Side-chain replacements in a minibinder against a DUF7674 domain-containing protein

A helical histidine, flanked by proline and isoleucine, marks the site considered here on a DUF7674 domain-containing protein from the Rhizobium/Agrobacterium group. The site combines nonpolar side chains with many acidic ones, and an 87-residue minibinder meets it with two helices.

Target sequence: MSRISINFTTDLAERFEALKAVFSEHLHDNSGEILPHILVSDYLRRAQQCKNEQWVARFFAALETNFSGDYDDELSELLSVSVLEHIDPLNASDRELIQFLGMRMREEHRRIFGI

Starting binder sequence: DNIARREEGEISRERLKRVLRRIESYLMDFMRRQARLEKQLERLMKRGEGGSREERKRFKRRIKRKEKIIEYLEEALERREAELRED

Modelled complex:
């Protein structure tokens, strides 16, 4: 696990007020350790809870900005396994998140689930 | 004072158990997805020319990346378990 994923998840909490409590709880729960794959999945669920709030579209846009689709890219792998794989197209609540995915992330999501 | 300290210790232990279950749950789900990915690669390799070279490379990279993720989550789990035992 590298500094890139840790910095990215920290920066998300600095940018999006609604994520600050999620980040703080994660640090507290993990004795000051950041586990990016768990933390990003928790960010996703917070966004799902707040899907009607204006910041959510900007949150997914920020994810898209850092997504190339190249599996050698650490952030693209993080977002694939902790965001895209967690958006189940057979789950009604999860389907509501698909509207927020940018072009590259939406293409990868379709590939992951074979749709 | 002794009651407050005991209650604080119980809250901390319950939080740690919750954290352990969260990490374990994530890891188990992740390992299940890893196993499916490995089976997909196995099927792709058996088809020979049926799967593209780039598609096989993509699966191999995903598998290697997920193996590293499993390792660090297992290490994090061990650290949390050690904290619980010390309590």
């Amino acid at each position: 696990m590298s500094r890139i994923s840790i910095n990215f998840t920290t920066d998300l909490a600095e940018r999006f007020e609604a994520l600050k409590a999620v980040f703080s709880e994660h640090l507290h729960d993990n004795s000051g350790e950041i586990l990016p794959h768990i933390l990003v999945s928790d960010y996703l669920r917070r966004a799902q809870q707040c899907k009607n709030e204006q910041w959510v579209a900007r949150f997914f846009a920020a994810l898209e900005t850092n997504f190339s689709g190249d599996y050698d890219d650490e952030l693209s792998e993080l977002l694939s396994v902790s965001v895209l794989e967690h958006i189940d197209p057979l789950n009604a609540s999860d389907r509501e998140l698909i509207q927020f995915l940018g072009m590259r992330m939406r293409e990868e999501h379709r590939r992951i689930f074979g749709i | 004072d002794n009651i407050a300290r005991r209650e604080e210790g119980e809250i901390s232990r319950e939080r740690l158990k919750r954290v352990l279950r969260r990490i374990e749950s994530y890891l188990m789900d992740f390992m299940r997805r890893q196993a499916r990915l490995e089976k997909q690669l196995e099927r792709l390799m058996k088809r020979g020319e049926g799967g593209s070279r780039e598609e096989r490379k993509r699966f191999k990279r995903r598998i290697k990346r997920k193996e590293k993720i499993i390792e660090y989550l297992e290490e994090a789990l061990e650290r949390r378990e050690a904290e619980l035992r010390e309590d």

All structures and outcomes below are computed, and none has experimental confirmation. Replacements are always in the binder, and each mutant is built on the running best, initially the starting design.

1. In the R15H, R33H, I69R mutant, the predicted interaction with the target is greatly weakened, and the starting design stays. Originally, Arg15 and Arg33 on helix 1 form salt bridges with target Asp29 and Glu85, respectively, while Ile69 on helix 2 rests against target His37. The mutant cannot be placed reliably on the target, so its contacts are unknown and no single replacement can be blamed.

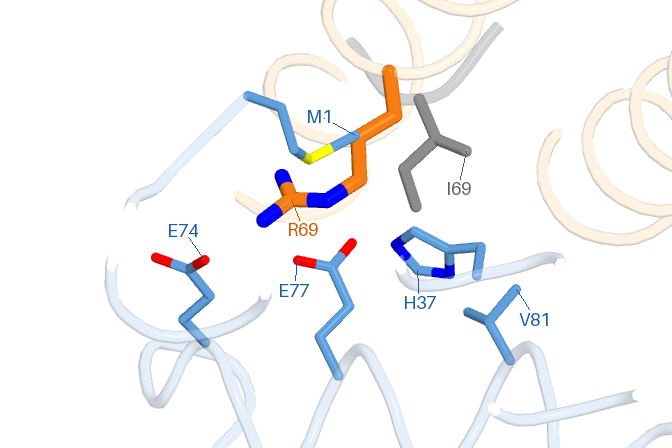
I69R with target Met1, His37, Glu74, Glu77 and Val81, showing the old side chain in gray, the new in orange and target residues in blue. Throughout, dashed lines are the polar contacts of just the one model drawn; the discussion ignores those that don't recur across predictions.

2. After E14K, the binder is predicted to hold the target more tightly than the running best does, and the replacement is carried forward. Neither side chain at this helix 1 position makes a lasting target contact, although binder Arg65 gains packing against target Tyr71 and a salt bridge to Asp72. Exchanging negative for positive charge may suit this acidic site at a distance.

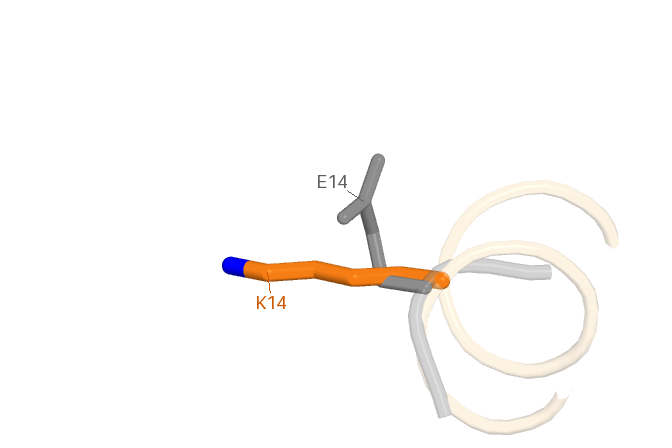
E14K, with no target residue near enough to be drawn.

3. The R33M mutant is predicted to engage the target far less strongly than the running best and is discarded. Methionine lies against target Glu85 and His86 but cannot reproduce the arginine's salt bridge to Glu85. Along helix 1, Arg22, Ile23 and Tyr26 also lose contacts, so the cost may reflect both the missing charge and a shifted helix.

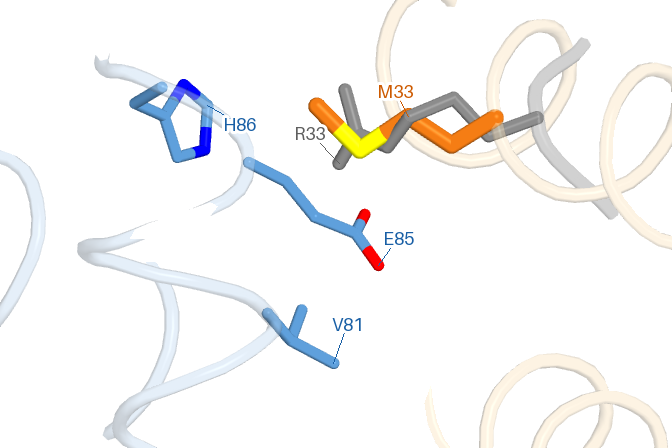
R33M with target Val81, Glu85 and His86.

4. The F30W, R65L, R80K mutant is expected to bind much less tightly than the running best and is not kept. On helix 1, Trp30 adds target His37 to the existing Val81 contact. On helix 2, Leu65 gives up the salt bridge to target Asp72 and the hydrogen bond to the Tyr71 backbone, while Lys80 trades a salt bridge with target Glu33 for a backbone hydrogen bond to target Asp29. The lost charge pairs plausibly outweigh the new packing, but the replacements are not separated.

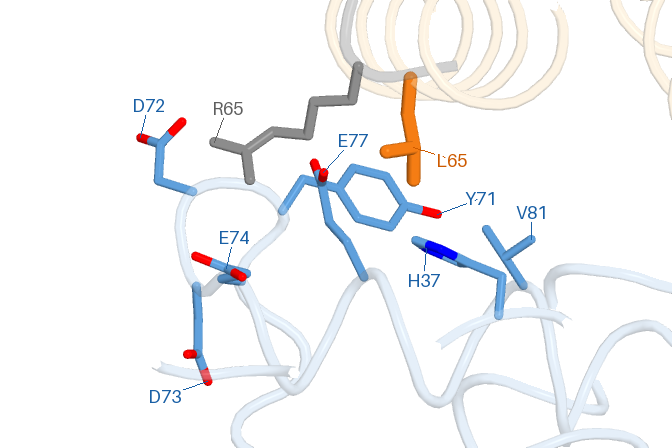
R65L with target residues including Tyr71, Asp72, Glu77 and Val81.

5. For this binder, D29V hinders predicted binding, leaving the running best unchanged. Binder Asp29, on helix 1, has no stable partner, and valine only grazes target His86. Contacts shift elsewhere, with binder Arg22 losing its hydrogen bond to target Ser41 and binder Phe30 gaining target His37, but these mixed changes offer no clear explanation.

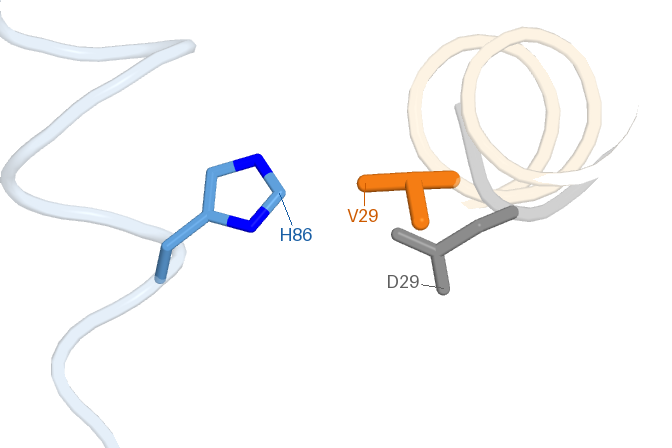
D29V with target His86.

6. Together, V19A, Y26F and D29V push predicted binding upward, and all three helix 1 replacements enter the running best. Ala19 still touches target Asp29, and Val29 has no steady contact. Phe26 retains the ring's packing against target His37, Ile38 and His86 while shedding the hydroxyl that bonded to Ser82, and binder Leu73 gains contact with target Leu35. Because D29V alone is unfavorable, the benefit probably comes from one of the other replacements or from the combination.

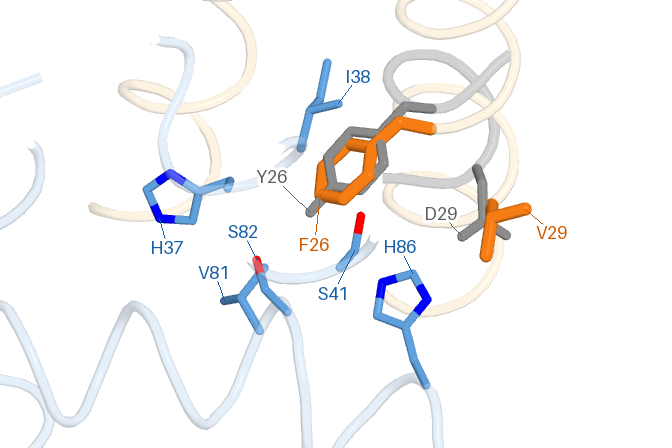
Y26F and D29V with target His37, Ile38, Ser41, Val81, Ser82 and His86.

7. In the E71A mutant, the modelled interaction is essentially preserved, and the running best stands. Neither glutamate nor alanine at this helix 2 position engages the target steadily, which fits the lack of effect.

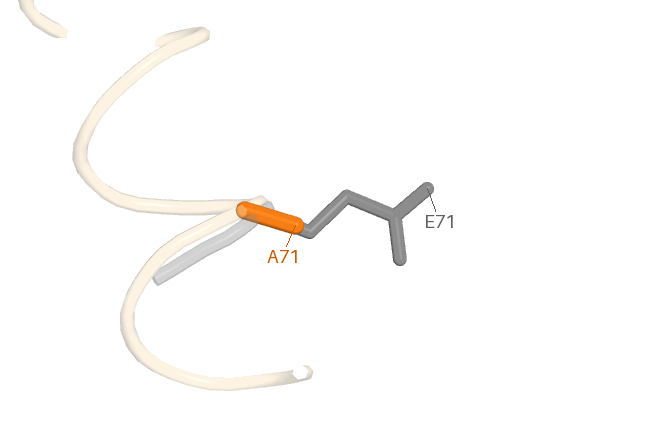
E71A, with no target residue within drawing range.

8. After R65K, K68D and E83Y, all on helix 2, the binder is predicted to hold the target more loosely than the running best does, and the mutant is dropped. Arg65 hydrogen bonds to the backbone of target Tyr71 and packs against Tyr71 and Glu77, whereas the shorter lysine only skims this patch. Tyr83 loses the glutamate's hydrogen bond to target Ser31. Position 68 has no steady contact either way, although added negative charge may be unwelcome near an acidic surface. Any of these could contribute.

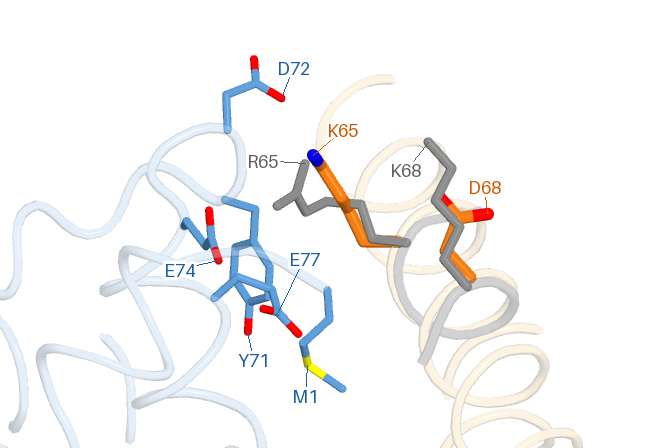
R65K and K68D with target Met1, Tyr71, Asp72, Glu74 and Glu77.

9. The R18L, R33Y, R79A mutant is computed to engage the target far less strongly than the running best and is set aside. Leu18 on helix 1 loses salt bridges to target Glu25 and Asp29, and Ala79 on helix 2 loses the bridge to target Glu33. Tyr33 keeps contact with target Glu85 and adds Ile112. Removing partners for the target's acids is a likely cause, though the individual effects are unresolved.

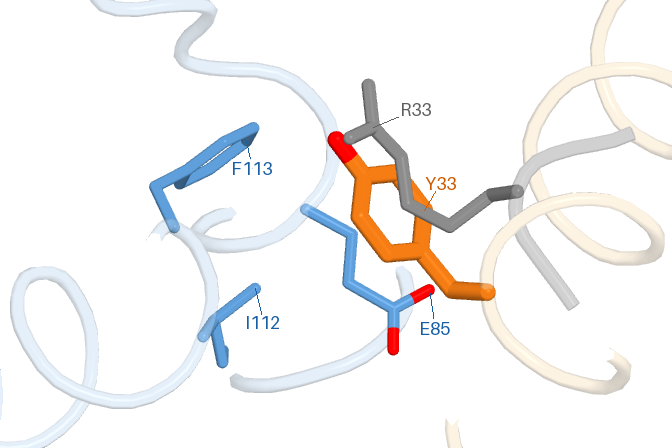
R33Y with target Glu85, Ile112 and Phe113.

10. The K66R mutant is expected to bind more tightly than the running best and takes its place. Both side chains form a salt bridge from helix 2 to target Glu85, but binder Arg62 now relinquishes its own bridge to that residue. Binder Arg22, Phe26 and Val29 gain packing against target Asp42, Val81 and His86, respectively. Arginine's longer reach and broader charged group may let the neighboring helix settle more closely.

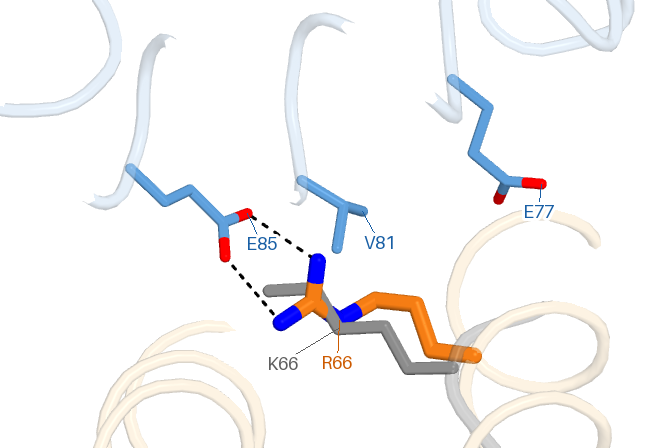
K66R with target Glu77, Val81 and Glu85.

11. For this binder, the combination of R33M, I69L and Y72E is predicted to be roughly binding-neutral, and it is not adopted. Met33 keeps target Glu85 and exchanges Ile112 for Phe113, while Leu69 preserves the contact with target His37. On helix 2, Tyr72 covers target Met1, Leu35, Pro36 and His37 and hydrogen bonds to the histidine, yet Glu72 merely brushes Met1. The contacts do not explain why this loss is tolerated. R33M may cost less than in mutant 3 because Arg33 has no salt bridge to lose in this background.

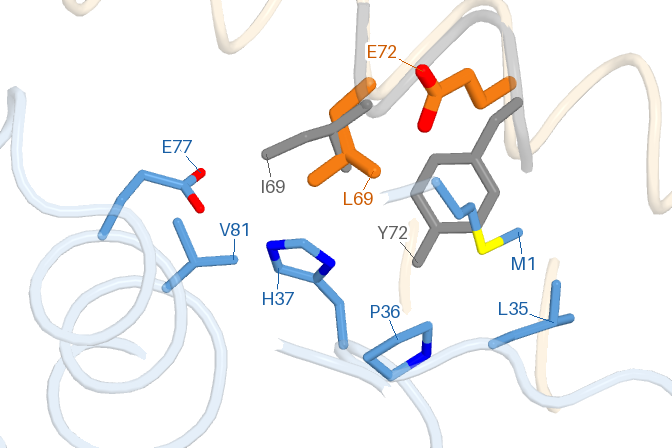
Y72E and I69L with target Met1, Leu35, Pro36, His37, Glu77 and Val81.

12. A76T pushes computed binding downward, so alanine stays. Both residues sit against target Leu35 from helix 2, but in the mutant binder Arg15 loses its hydrogen bonds to the backbone of target His28 and Asp29. Threonine is bulkier, branched at its beta carbon and less suited to a helix, and it may disturb a close fit.

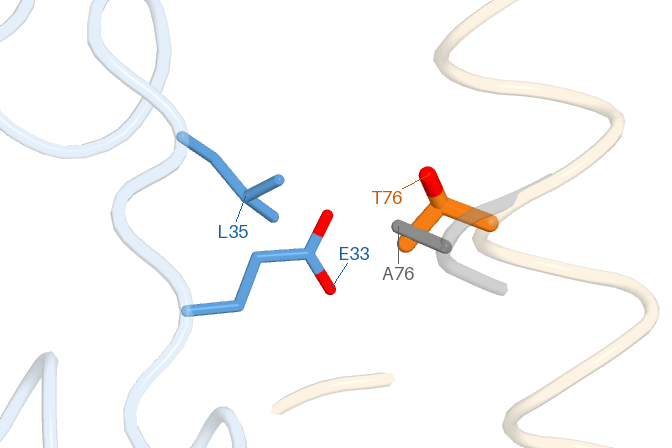
A76T with target Glu33 and Leu35.

13. In the F26L mutant, the predicted interaction is greatly weakened, and phenylalanine is retained. Its ring spans target His37, Ile38, Ser41, Val81, Ser82 and His86, whereas leucine reaches only His37 and Ile38. Binder Arg15 also loses its bonds to the target backbone. Hydrophobicity alone appears insufficient at position 26, where a broad aromatic ring can touch both sides of the pocket.

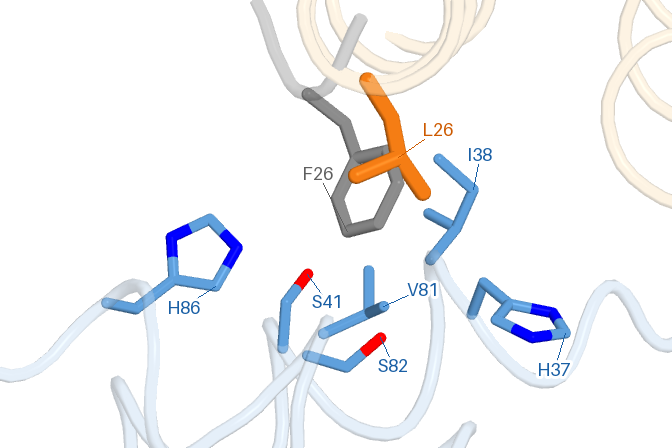
F26L with target His37, Ile38, Ser41, Val81, Ser82 and His86.

14. After A19E, R33S and R62E, the modelled binder holds the target far more loosely than the running best does, and none is kept. Position 19 moves its contact from target Asp29 to Asn30, and Ser33 hydrogen bonds to target Glu85 but no longer reaches Ile112. On helix 2, Glu62 loses the hydrogen bond to target Tyr71 and pairs with target Arg111, but lies near the like-charged Glu108. The combined shift toward negative charge probably suits the site poorly.

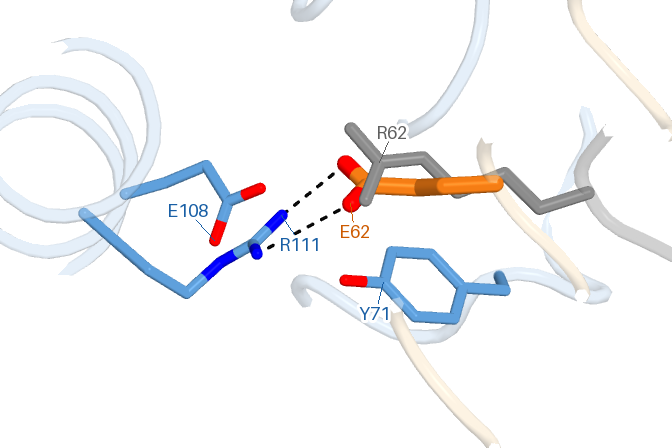
R62E with target Tyr71, Glu108 and Arg111.

15. The R15L, R66K, E83D mutant is predicted to engage the target much less strongly than the running best and is rejected. Arg15 hydrogen bonds to target Ser31 and the backbone of target His28 and Asp29, whereas leucine makes only glancing contact with that aspartate. Lys66 still pairs with target Glu85, and Asp83 still bonds to target Ser31. However, R66K reverses an earlier gain, and binder Phe26 loses target Val81, so the decline cannot be assigned to position 15 alone.

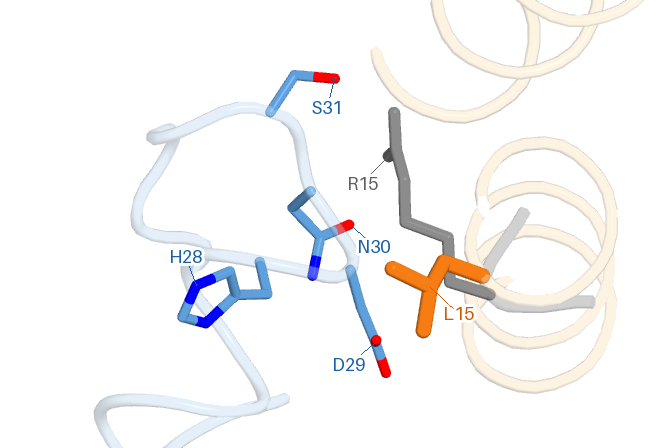
R15L with target His28, Asp29, Asn30 and Ser31.

16. The R15A mutant is expected to bind about as well as the running best, which remains in place. Alanine keeps contact with target Asp29 but makes none of the arginine's hydrogen bonds. Those bonds therefore seem to add little net benefit, and the losses in mutants 1 and 15 may stem from the accompanying replacements or from histidine and leucine in particular.

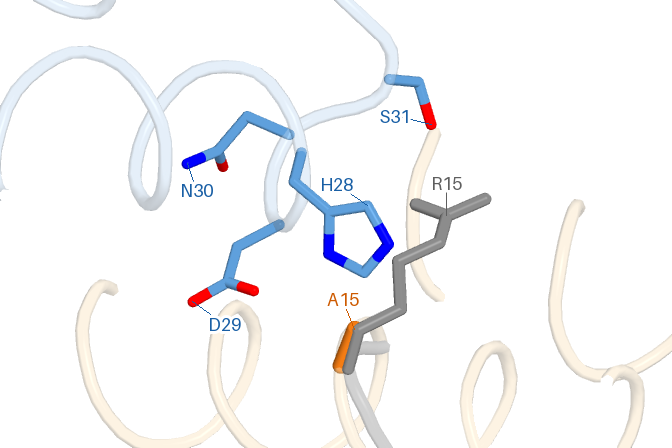
R15A with target His28, Asp29, Asn30 and Ser31.

The best design overall is mutant 10, which carries E14K, V19A, Y26F, D29V and K66R. Its predicted binding is far better than that of the starting design, and its interface is modelled with confidence.

Final binder sequence: DNIARREEGEISRKRLKRALRRIESFLMVFMRRQARLEKQLERLMKRGEGGSREERKRFKRRIKRREKIIEYLEEALERREAELRED

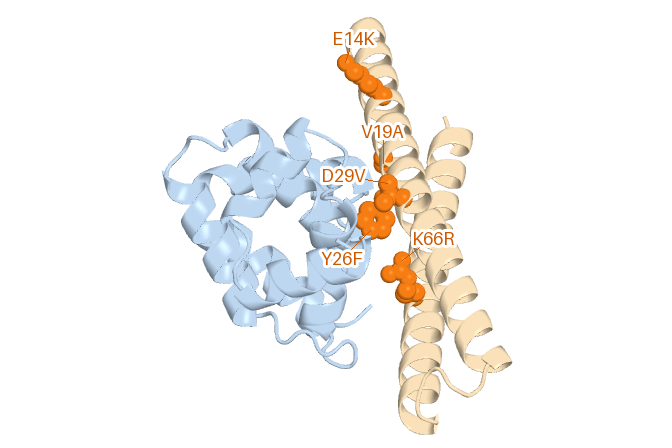
The final complex, with the target in pale blue, the binder in pale orange and side chains that differ from the start as orange spheres.

The predictions favor a nonpolar center bordered by positive charge. Binder position 26 does best with an aromatic ring reaching from target His37 and Ile38 to Val81 and His86, and position 76 prefers alanine to threonine against target Leu35. Binder Ile23, Phe30, Ile69 and Leu73 complete this center, though none is tested alone. Arginine is preferred to lysine at position 66, opposite target Glu85, and lysine to glutamate at position 14. Combined replacements suggest, less directly, keeping arginines at 18, 62, 65, 79 and 80. The value of binder Arg33 appears to depend on context, while Arg15 and possibly Tyr72 matter less than their contacts imply. The changes to avoid, by these predictions, are removing the ring at 26, crowding position 76, stripping the arginines that pair with the target's acids, and adding negative charge near those acids.